# Sequence changes in a minibinder against an Erg28-like protein

The target is an Erg28-like protein from Agaricomycetes.

Target sequence: MSGILSALIPDAPGYLPYWQLLVSVTAIINGLQNFFSMKAARKIYNNVATNEPVTPLQARTFGIWTLTSGVVRWYCAYNIHQKVVYDMTLFTYLLAFAHFSLELLVFRSAKPNPGSMSPVVVSTSSLIWMLTQYDFYVRK

Starting binder sequence: GYDEAASELYDEALELSDEIDDDAEVALRVAERVPEDADADQYAIYADVVYRFSLEDSTPEVEEALAELRRRAEEARQ

The predicted pose of the binder on its target:
């Protein structure tokens, strides 16, 4: 099968490509939502004590970053054996982990709640999974 | 203190926002909850939370409520 339908299904072994696809779709949808509503960004950056309100522009900027990350992860789902794509995808999770950890612990723009912790859990879990499976997918 | 009271009101506003899609309605509901015997800090806290829900889409009613809260905060400082 060499048609369009086969291009929609990851063809690599294991479950990591399917996880990448799930996370990529979620990131693309959530990223796009920030162009229509500040609701999601307000729940993440939820610490009013820092006097840093979420603005429409900041929500759209966050949305573009989230969308970009989702696109990279989408390519990874279908190209997981390519070292450069695998590494770029690892980097998107590292950046997400670093950003949300800094906003929770250093800049304090976020307080722990499901909205602010969810991206930390997903980025950390994904980073660990990709690091432990690196030799399986990339090394020959 | 001030920061904890602001955080508690904002969390309440976020819970309303989960149930109410319209930010302007959330803002008005928050403004209506200001205590009648509020001090300057309380008026400022309510104004700040109302302001945060006016940033994407606002209405003349929300802007009026925000201006009133800010005026009352300034009056209470005197």
């Amino acid at each position: 099968m060499s048609g369009i339908l086969s291009a929609l299904i990851p063809d690599a072994p294991g479950y990591l490509p399917y996880w990448q696809l799930l996370v990529s779709v979620t990131a693309i949808i959530n990223g796009l939502q920030n162009f229509f509503s500040m609701k999601a960004a307000r729940k993440i950056y939820n610490n009013v004590a820092t006097n840093e309100p979420v603005t429409p522009l900041q929500a759209r900027t966050f949305g573009i970053w989230t969308l970009t990350s989702g696109v990279v992860r989408w390519y990874c789902a279908y190209n997981i054996h390519q070292k450069v794509v695998y590494d770029m995808t690892l980097f998107t999770y590292l950046l997400a982990f670093a950003h949300f950890s800094l906003e929770l612990l250093v800049f304090r723009s976020a307080k722990p709640n499901p909205g602010s912790m969810s991206p930390v859990v997903v980025s950390t879990s994904s980073l660990i999974w990709m690091l432990t499976q690196y030799d399986f997918y990339v090394r020959k | 203190g001030y920061d904890e009271a602001a955080s508690e009101l904002y969390d309440e506003a976020l819970e309303l926002s989960d149930e109410i899609d319209d930010d302007a309605e959330v803002a008005l509901r928050v403004a209506e909850r200001v205590p009648e015997d509020a001090d300057a800090d309380q008026y400022a806290i309510y104004a700040d939370v109302v302001y945060r829900f006016s940033l994407e889409d606002s209405t003349p009613e929300v802007e009026e409520a925000l201006a009133e809260l800010r005026r009352r905060a300034e009056e209470a400082r005197q």

All structures and binding effects described here are computed, not measured.

(1) The starting binder is changed by Y10P, D48G and F53V, and the predicted result is a large impairment of binding. In the parent, binder Tyr10 rests against target Asn46 and Val48, binder Phe53 lies against target Arg42, and binder Asp48 only grazes the surface. The variant cannot be placed reliably on the target. Proline may disrupt helix 1, and glycine may loosen helix 3, but their effects cannot be separated from each other or from F53V.

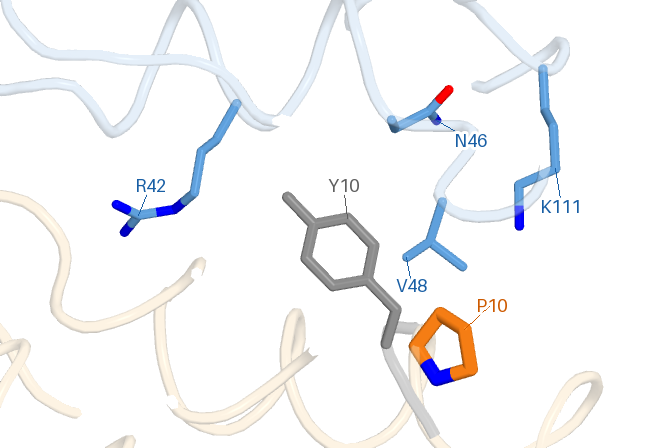
Y10P laid onto the parent's pose, with the old side chain in gray, the new one in orange, and target Arg42, Asn46, Val48 and Lys111 in blue. The close-ups each come from a single predicted structure, whose polar contacts are dashed; only those that persist from model to model count as bonds in the text.

(2) The modeled variant carries Y10R, S17A and D18S, and it appears to impair binding severely. No dependable bound arrangement emerges. In the parent, binder Ser17 hydrogen-bonds to target Lys39 and Arg42, and binder Asp18 forms a salt bridge with target Lys43. Adding a positive charge while removing a negative one plausibly suits this basic surface poorly.

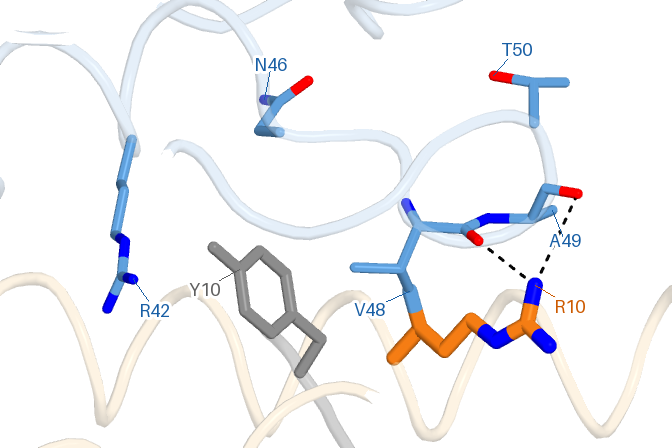
Y10R near target Arg42, Asn46 and Val48.

(3) Per the model, binding after L55Y and E56S moves downward relative to the parent. Binder Tyr55 settles against target Thr55 and Pro56, where leucine made little contact. Binder Ser56, however, lacks the glutamate's packing against target Ser37 and Met38 and its hydrogen bond to the Met38 backbone. The bond from binder Ser17 to target Arg42 also disappears. Either change could be responsible.

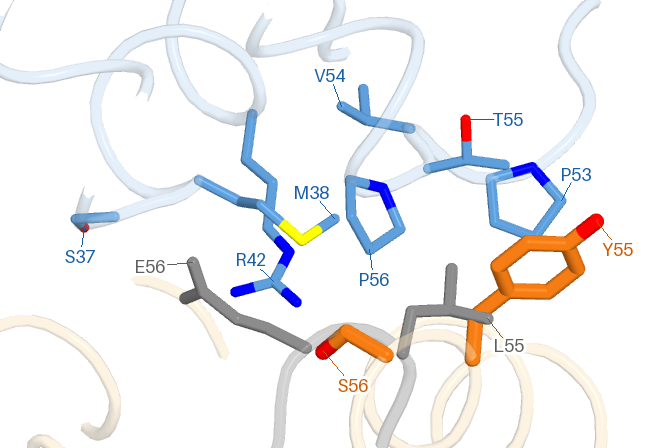
L55Y and E56S with target Ser37, Met38, Thr55 and Pro56.

(4) For D3A, S7D and D21A, the prediction is probably no real difference in affinity. Binder Asp7 forms a salt bridge with target Lys111 in place of a hydrogen bond, while binder Ala21 trades a salt bridge with target Lys39 for a backbone hydrogen bond. Binder residue 3 leaves target Ala49. The gains and losses may cancel, and the parent is retained.

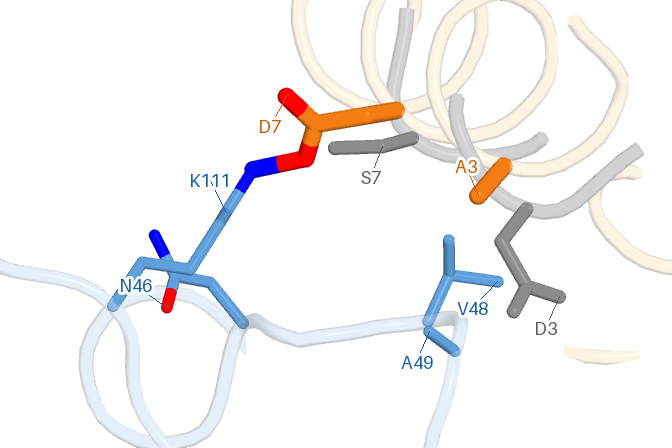
S7D and D3A with target Val48, Ala49 and Lys111.

(5) The binder is changed by D3E and R52Q, with no net effect on predicted binding. Binder Gln52 keeps the arginine's contact with target Pro53, gives up target Val48 and gains a backbone hydrogen bond to target Arg42. Binder Glu3 finds no lasting partner, and binder Glu56 loses its bond to target Met38. Neither original side chain seems indispensable, but the changes are not kept.

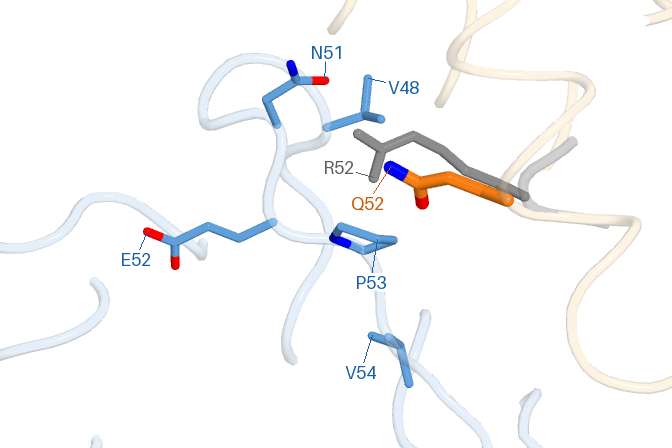
R52Q beside target Val48, Asn51 and Pro53.

(6) A6S and F53Y are modeled together and appear to impair binding. Binder residue 6 still only brushes target Val48, and binder Tyr53 lies against target Arg42 as phenylalanine did. Binder Ser17 loses its bond to that arginine, but this also happens in variant 5 without a net penalty, so the contacts do not readily explain the decline.

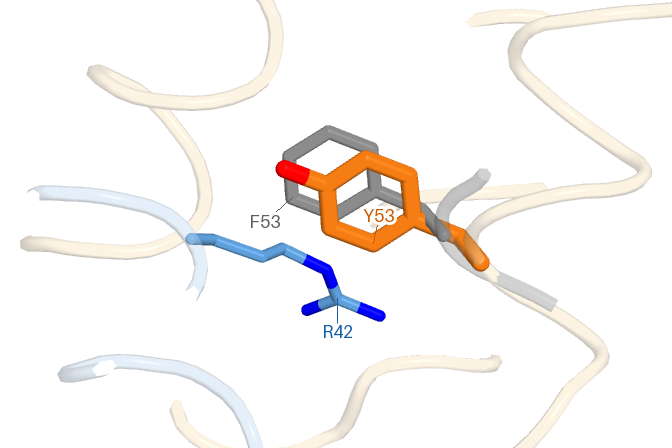
F53Y beside target Arg42.

(7) After D11L, computed binding moves downward from that of the parent. Binder Asp11 forms a salt bridge with target Lys111, whereas leucine merely skims target Asn113. Binder Asp3 and Glu56 also lose contacts, although binder Arg52 gains hydrogen bonds to the target backbone. A likely cause is that a hydrophobic side chain cannot pair with the lysine's charge.

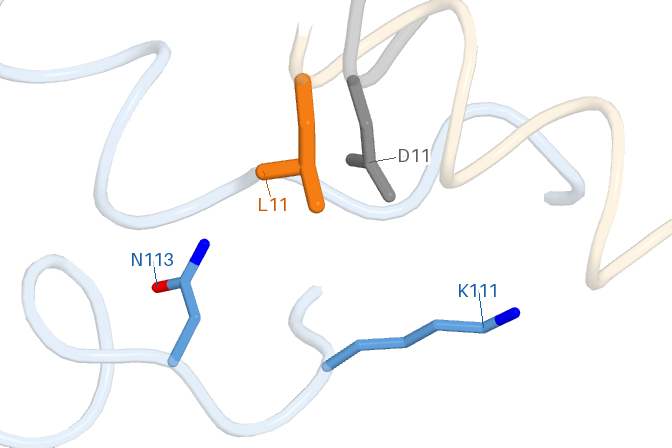
D11L with target Lys111 and Asn113.

(8) The computed reading of D3F and S17W is a large loss in affinity. The variant has no trustworthy placement, so its contacts are unknown. In the parent, binder Asp3 touches target Ala49, and binder Ser17 sits close to target Lys39 and Arg42. Tryptophan may be too bulky for the serine's place, although D3F could also contribute.

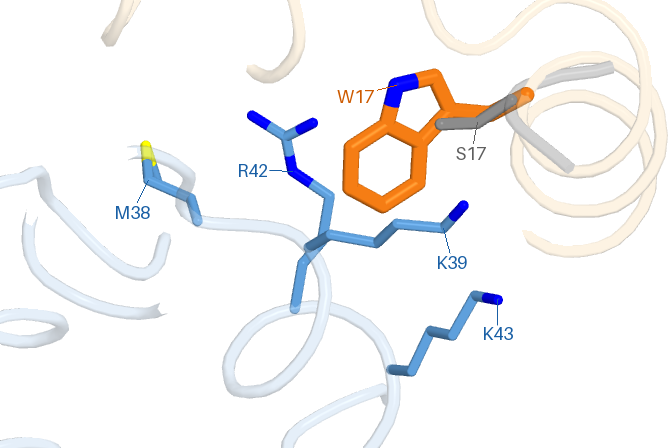
S17W among target Met38, Lys39, Arg42 and Lys43.

(9) Helix 1 of the binder is changed by D11S and D18S, and what follows is a predicted impairment. The salt bridges to target Lys111 and Lys43 vanish, and neither serine holds a stable contact. Binder Ser17 also loses its backbone bond to target Lys39. Short, neutral side chains seem unable to replace the acids facing these lysines.

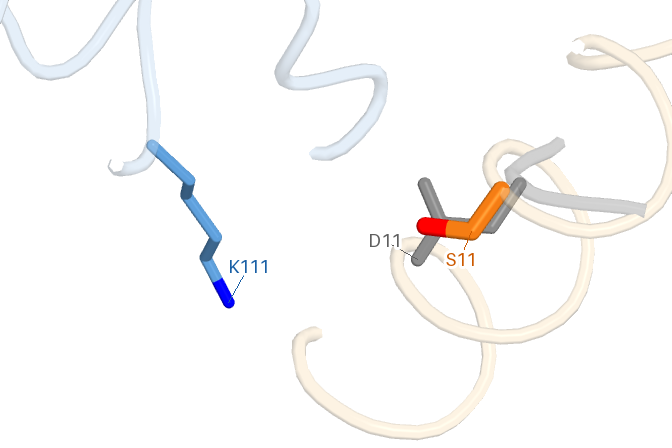
D11S beside target Lys111.

(10) The modeled changes are D21L, R52F and L55I, and they appear to weaken binding. Binder Phe52 spreads over target Val48, Asn51, Glu52 and Pro53, and binder Ile55 meets target Pro53 and Thr55. Binder Leu21, in the loop after helix 1, forfeits the salt bridge to target Lys39, and binder Asp11 parts from target Lys111. The added packing apparently fails to compensate for the lost charge pairing.

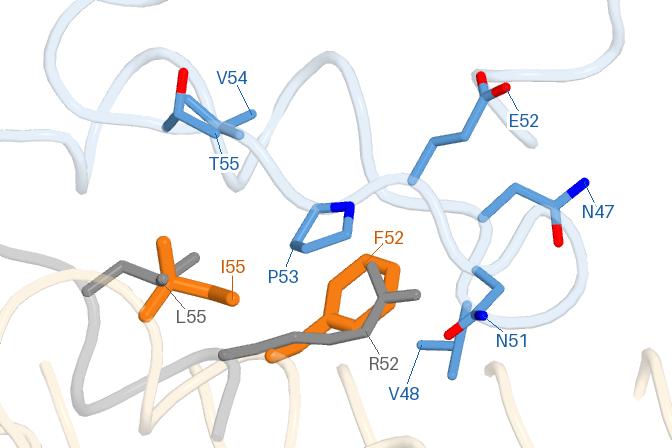
R52F and L55I with target Val48, Asn51, Glu52, Pro53 and Thr55.

(11) Per the model, D11N moves binding downward. Binder Asn11 has nearly the shape of aspartate but no charge, and it gives up target Lys111 for a glancing contact with target Asn113. Binder Asp3 and Glu56 lose the same contacts as with D11L. Together, the leucine, serine and asparagine variants suggest that this parent benefits from the negative charge itself.

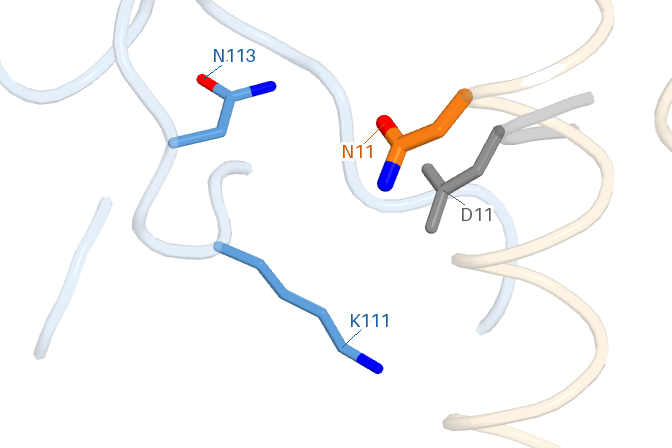
D11N with target Lys111 and Asn113.

(12) For Y10D, the expected outcome is a loss in affinity. Binder Asp10 still touches target Val48 and gains a salt bridge with target Lys111, but it no longer lies against target Asn46. Binder Arg52 also leaves target Pro53. The broad aromatic ring appears more useful here than another charge pair, consistent with the proline and arginine variants.

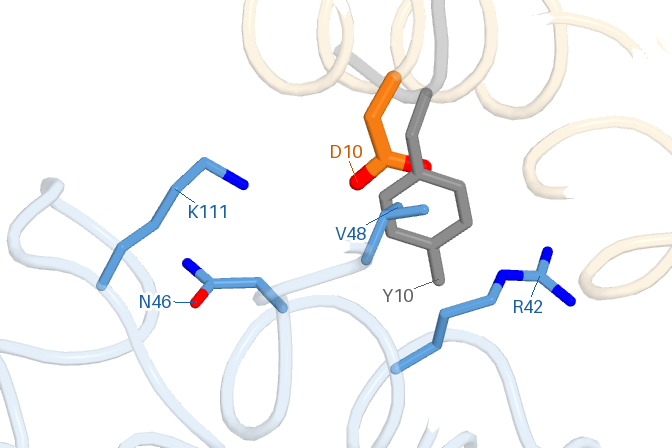
Y10D with target Arg42, Asn46, Val48 and Lys111.

(13) The binder is changed by S17G, and the predicted result is enhanced binding. Binder Gly17 makes no persistent contact, whereas serine hydrogen-bonded to target Lys39 and Arg42, so the contacts do not explain the gain. Removing the side chain may give those target residues room, despite glycine's usual cost to helix stability. This variant becomes the parent.

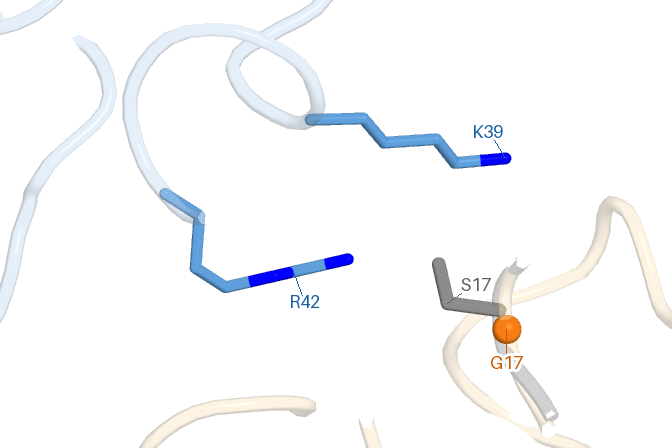
S17G beside target Lys39 and Arg42.

(14) D48Q, F53W and E56G are modeled together in helix 3 and appear to enhance binding. Binder Gln48 reaches target Val48, which aspartate hardly met, and hydrogen-bonds to its backbone. Binder Trp53 offers target Arg42 a larger ring, a generally good partner for arginine's flat, charged group. Binder Tyr10 and Gly17 gain backbone-mediated hydrogen bonds with target Arg42 and Lys39, respectively, and binder Leu14 meets target Lys43. Binder Gly56 sheds the glutamate's hold on target Ser37 and Met38, and contacts with target Ala49 and Lys111 lapse. The binder may be settling closer around target Arg42, though no single change can be credited. All three are carried forward.

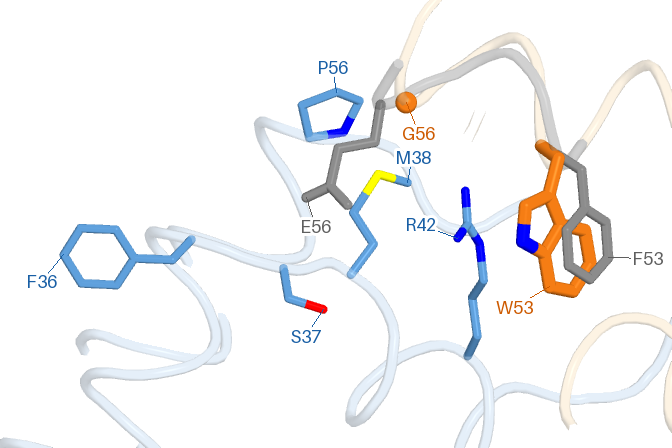
E56G and F53W with target Ser37, Met38, Arg42 and Pro56.

(15) After V49I and A73V, modeled binding moves upward relative to the parent. Binder Ile49 only just reaches target Val48, and binder residue 73, in helix 4, has no sustained target contact before or after. The contacts explain little, though the larger hydrophobic side chains may improve the binder's internal packing. Both changes are kept.

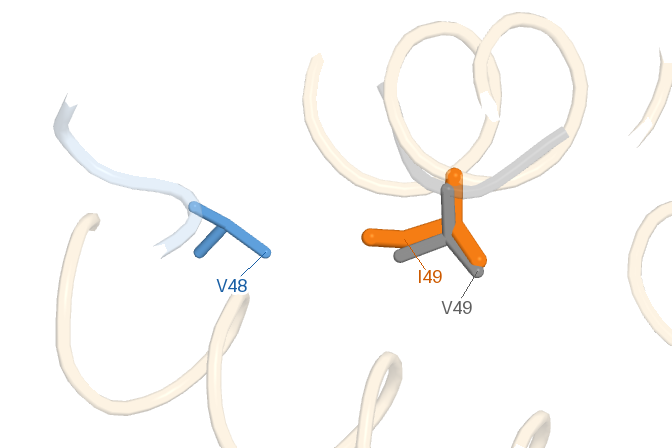
V49I near target Val48.

(16) For the reversions G17S and W53F, the prediction is a loss in affinity. Binder Ser17 keeps the backbone bond to target Lys39, and binder Phe53 still lies against target Arg42. Elsewhere, binder Tyr10 and Arg52 lose their bonds to the backbones of target Arg42 and Thr50, and binder Leu14 leaves target Lys43. Glycine, tryptophan or both may therefore support the surrounding fit. The parent is retained.

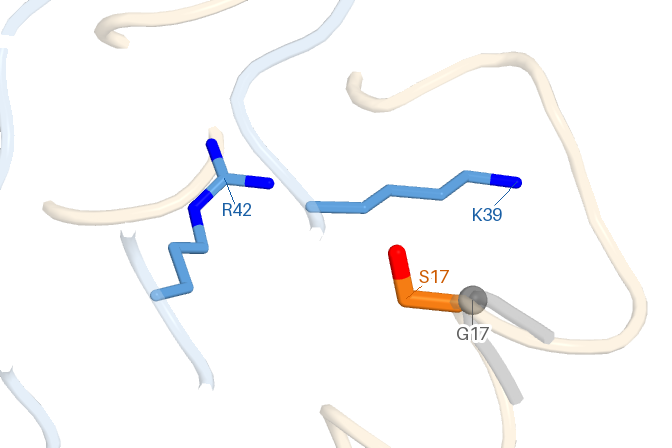
G17S beside target Lys39 and Arg42.

The best design overall is variant 15, which carries S17G, D48Q, V49I, F53W, E56G and A73V. It is predicted to bind far better than the starting binder, with a confidently modeled interface.

Final binder sequence: GYDEAASELYDEALELGDEIDDDAEVALRVAERVPEDADADQYAIYAQIVYRWSLGDSTPEVEEALAELRRRVEEARQ

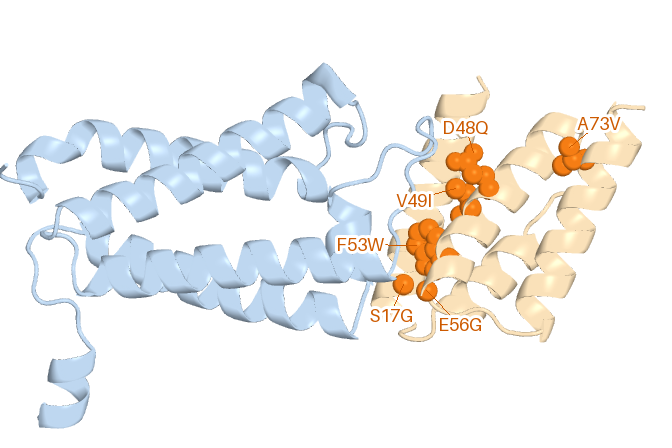
The whole final complex, with the target in pale blue, the binder in pale orange, and side chains that differ from the start as orange spheres.

The predictions favor a binder that meets the target's basic helix with acidic side chains. Binder Asp18, Asp21 and Asp23 pair with target Lys43, Lys39 and Arg42, respectively, while binder Tyr10, Leu14 and Trp53 supply aromatic and hydrophobic packing around that arginine. Glycine at binder position 17 is favored on its own, whereas tryptophan at 53 is supported only in combination with other changes.

On the adjoining target loop, binder Tyr10 covers target Asn46 and Val48. Binder Arg52 hydrogen-bonds to the backbones of target Val48 and Thr50 and, with binder Leu55, rests against target Pro53, although glutamine seems tolerated at 52. Binder Ser7 hydrogen-bonds to target Lys111 in the final model. An acid at binder position 11 is favored in the starting design and remains in the final one, though without its salt bridge.

The predictions argue against replacing the ring at binder position 10 or neutralizing Asp11. Less directly, from combined changes, they disfavor removing the acid at 18, adding bulk at 17 and placing proline in helix 1. Extra contacts alone are a poor guide, since several variants gain them and still lose predicted affinity.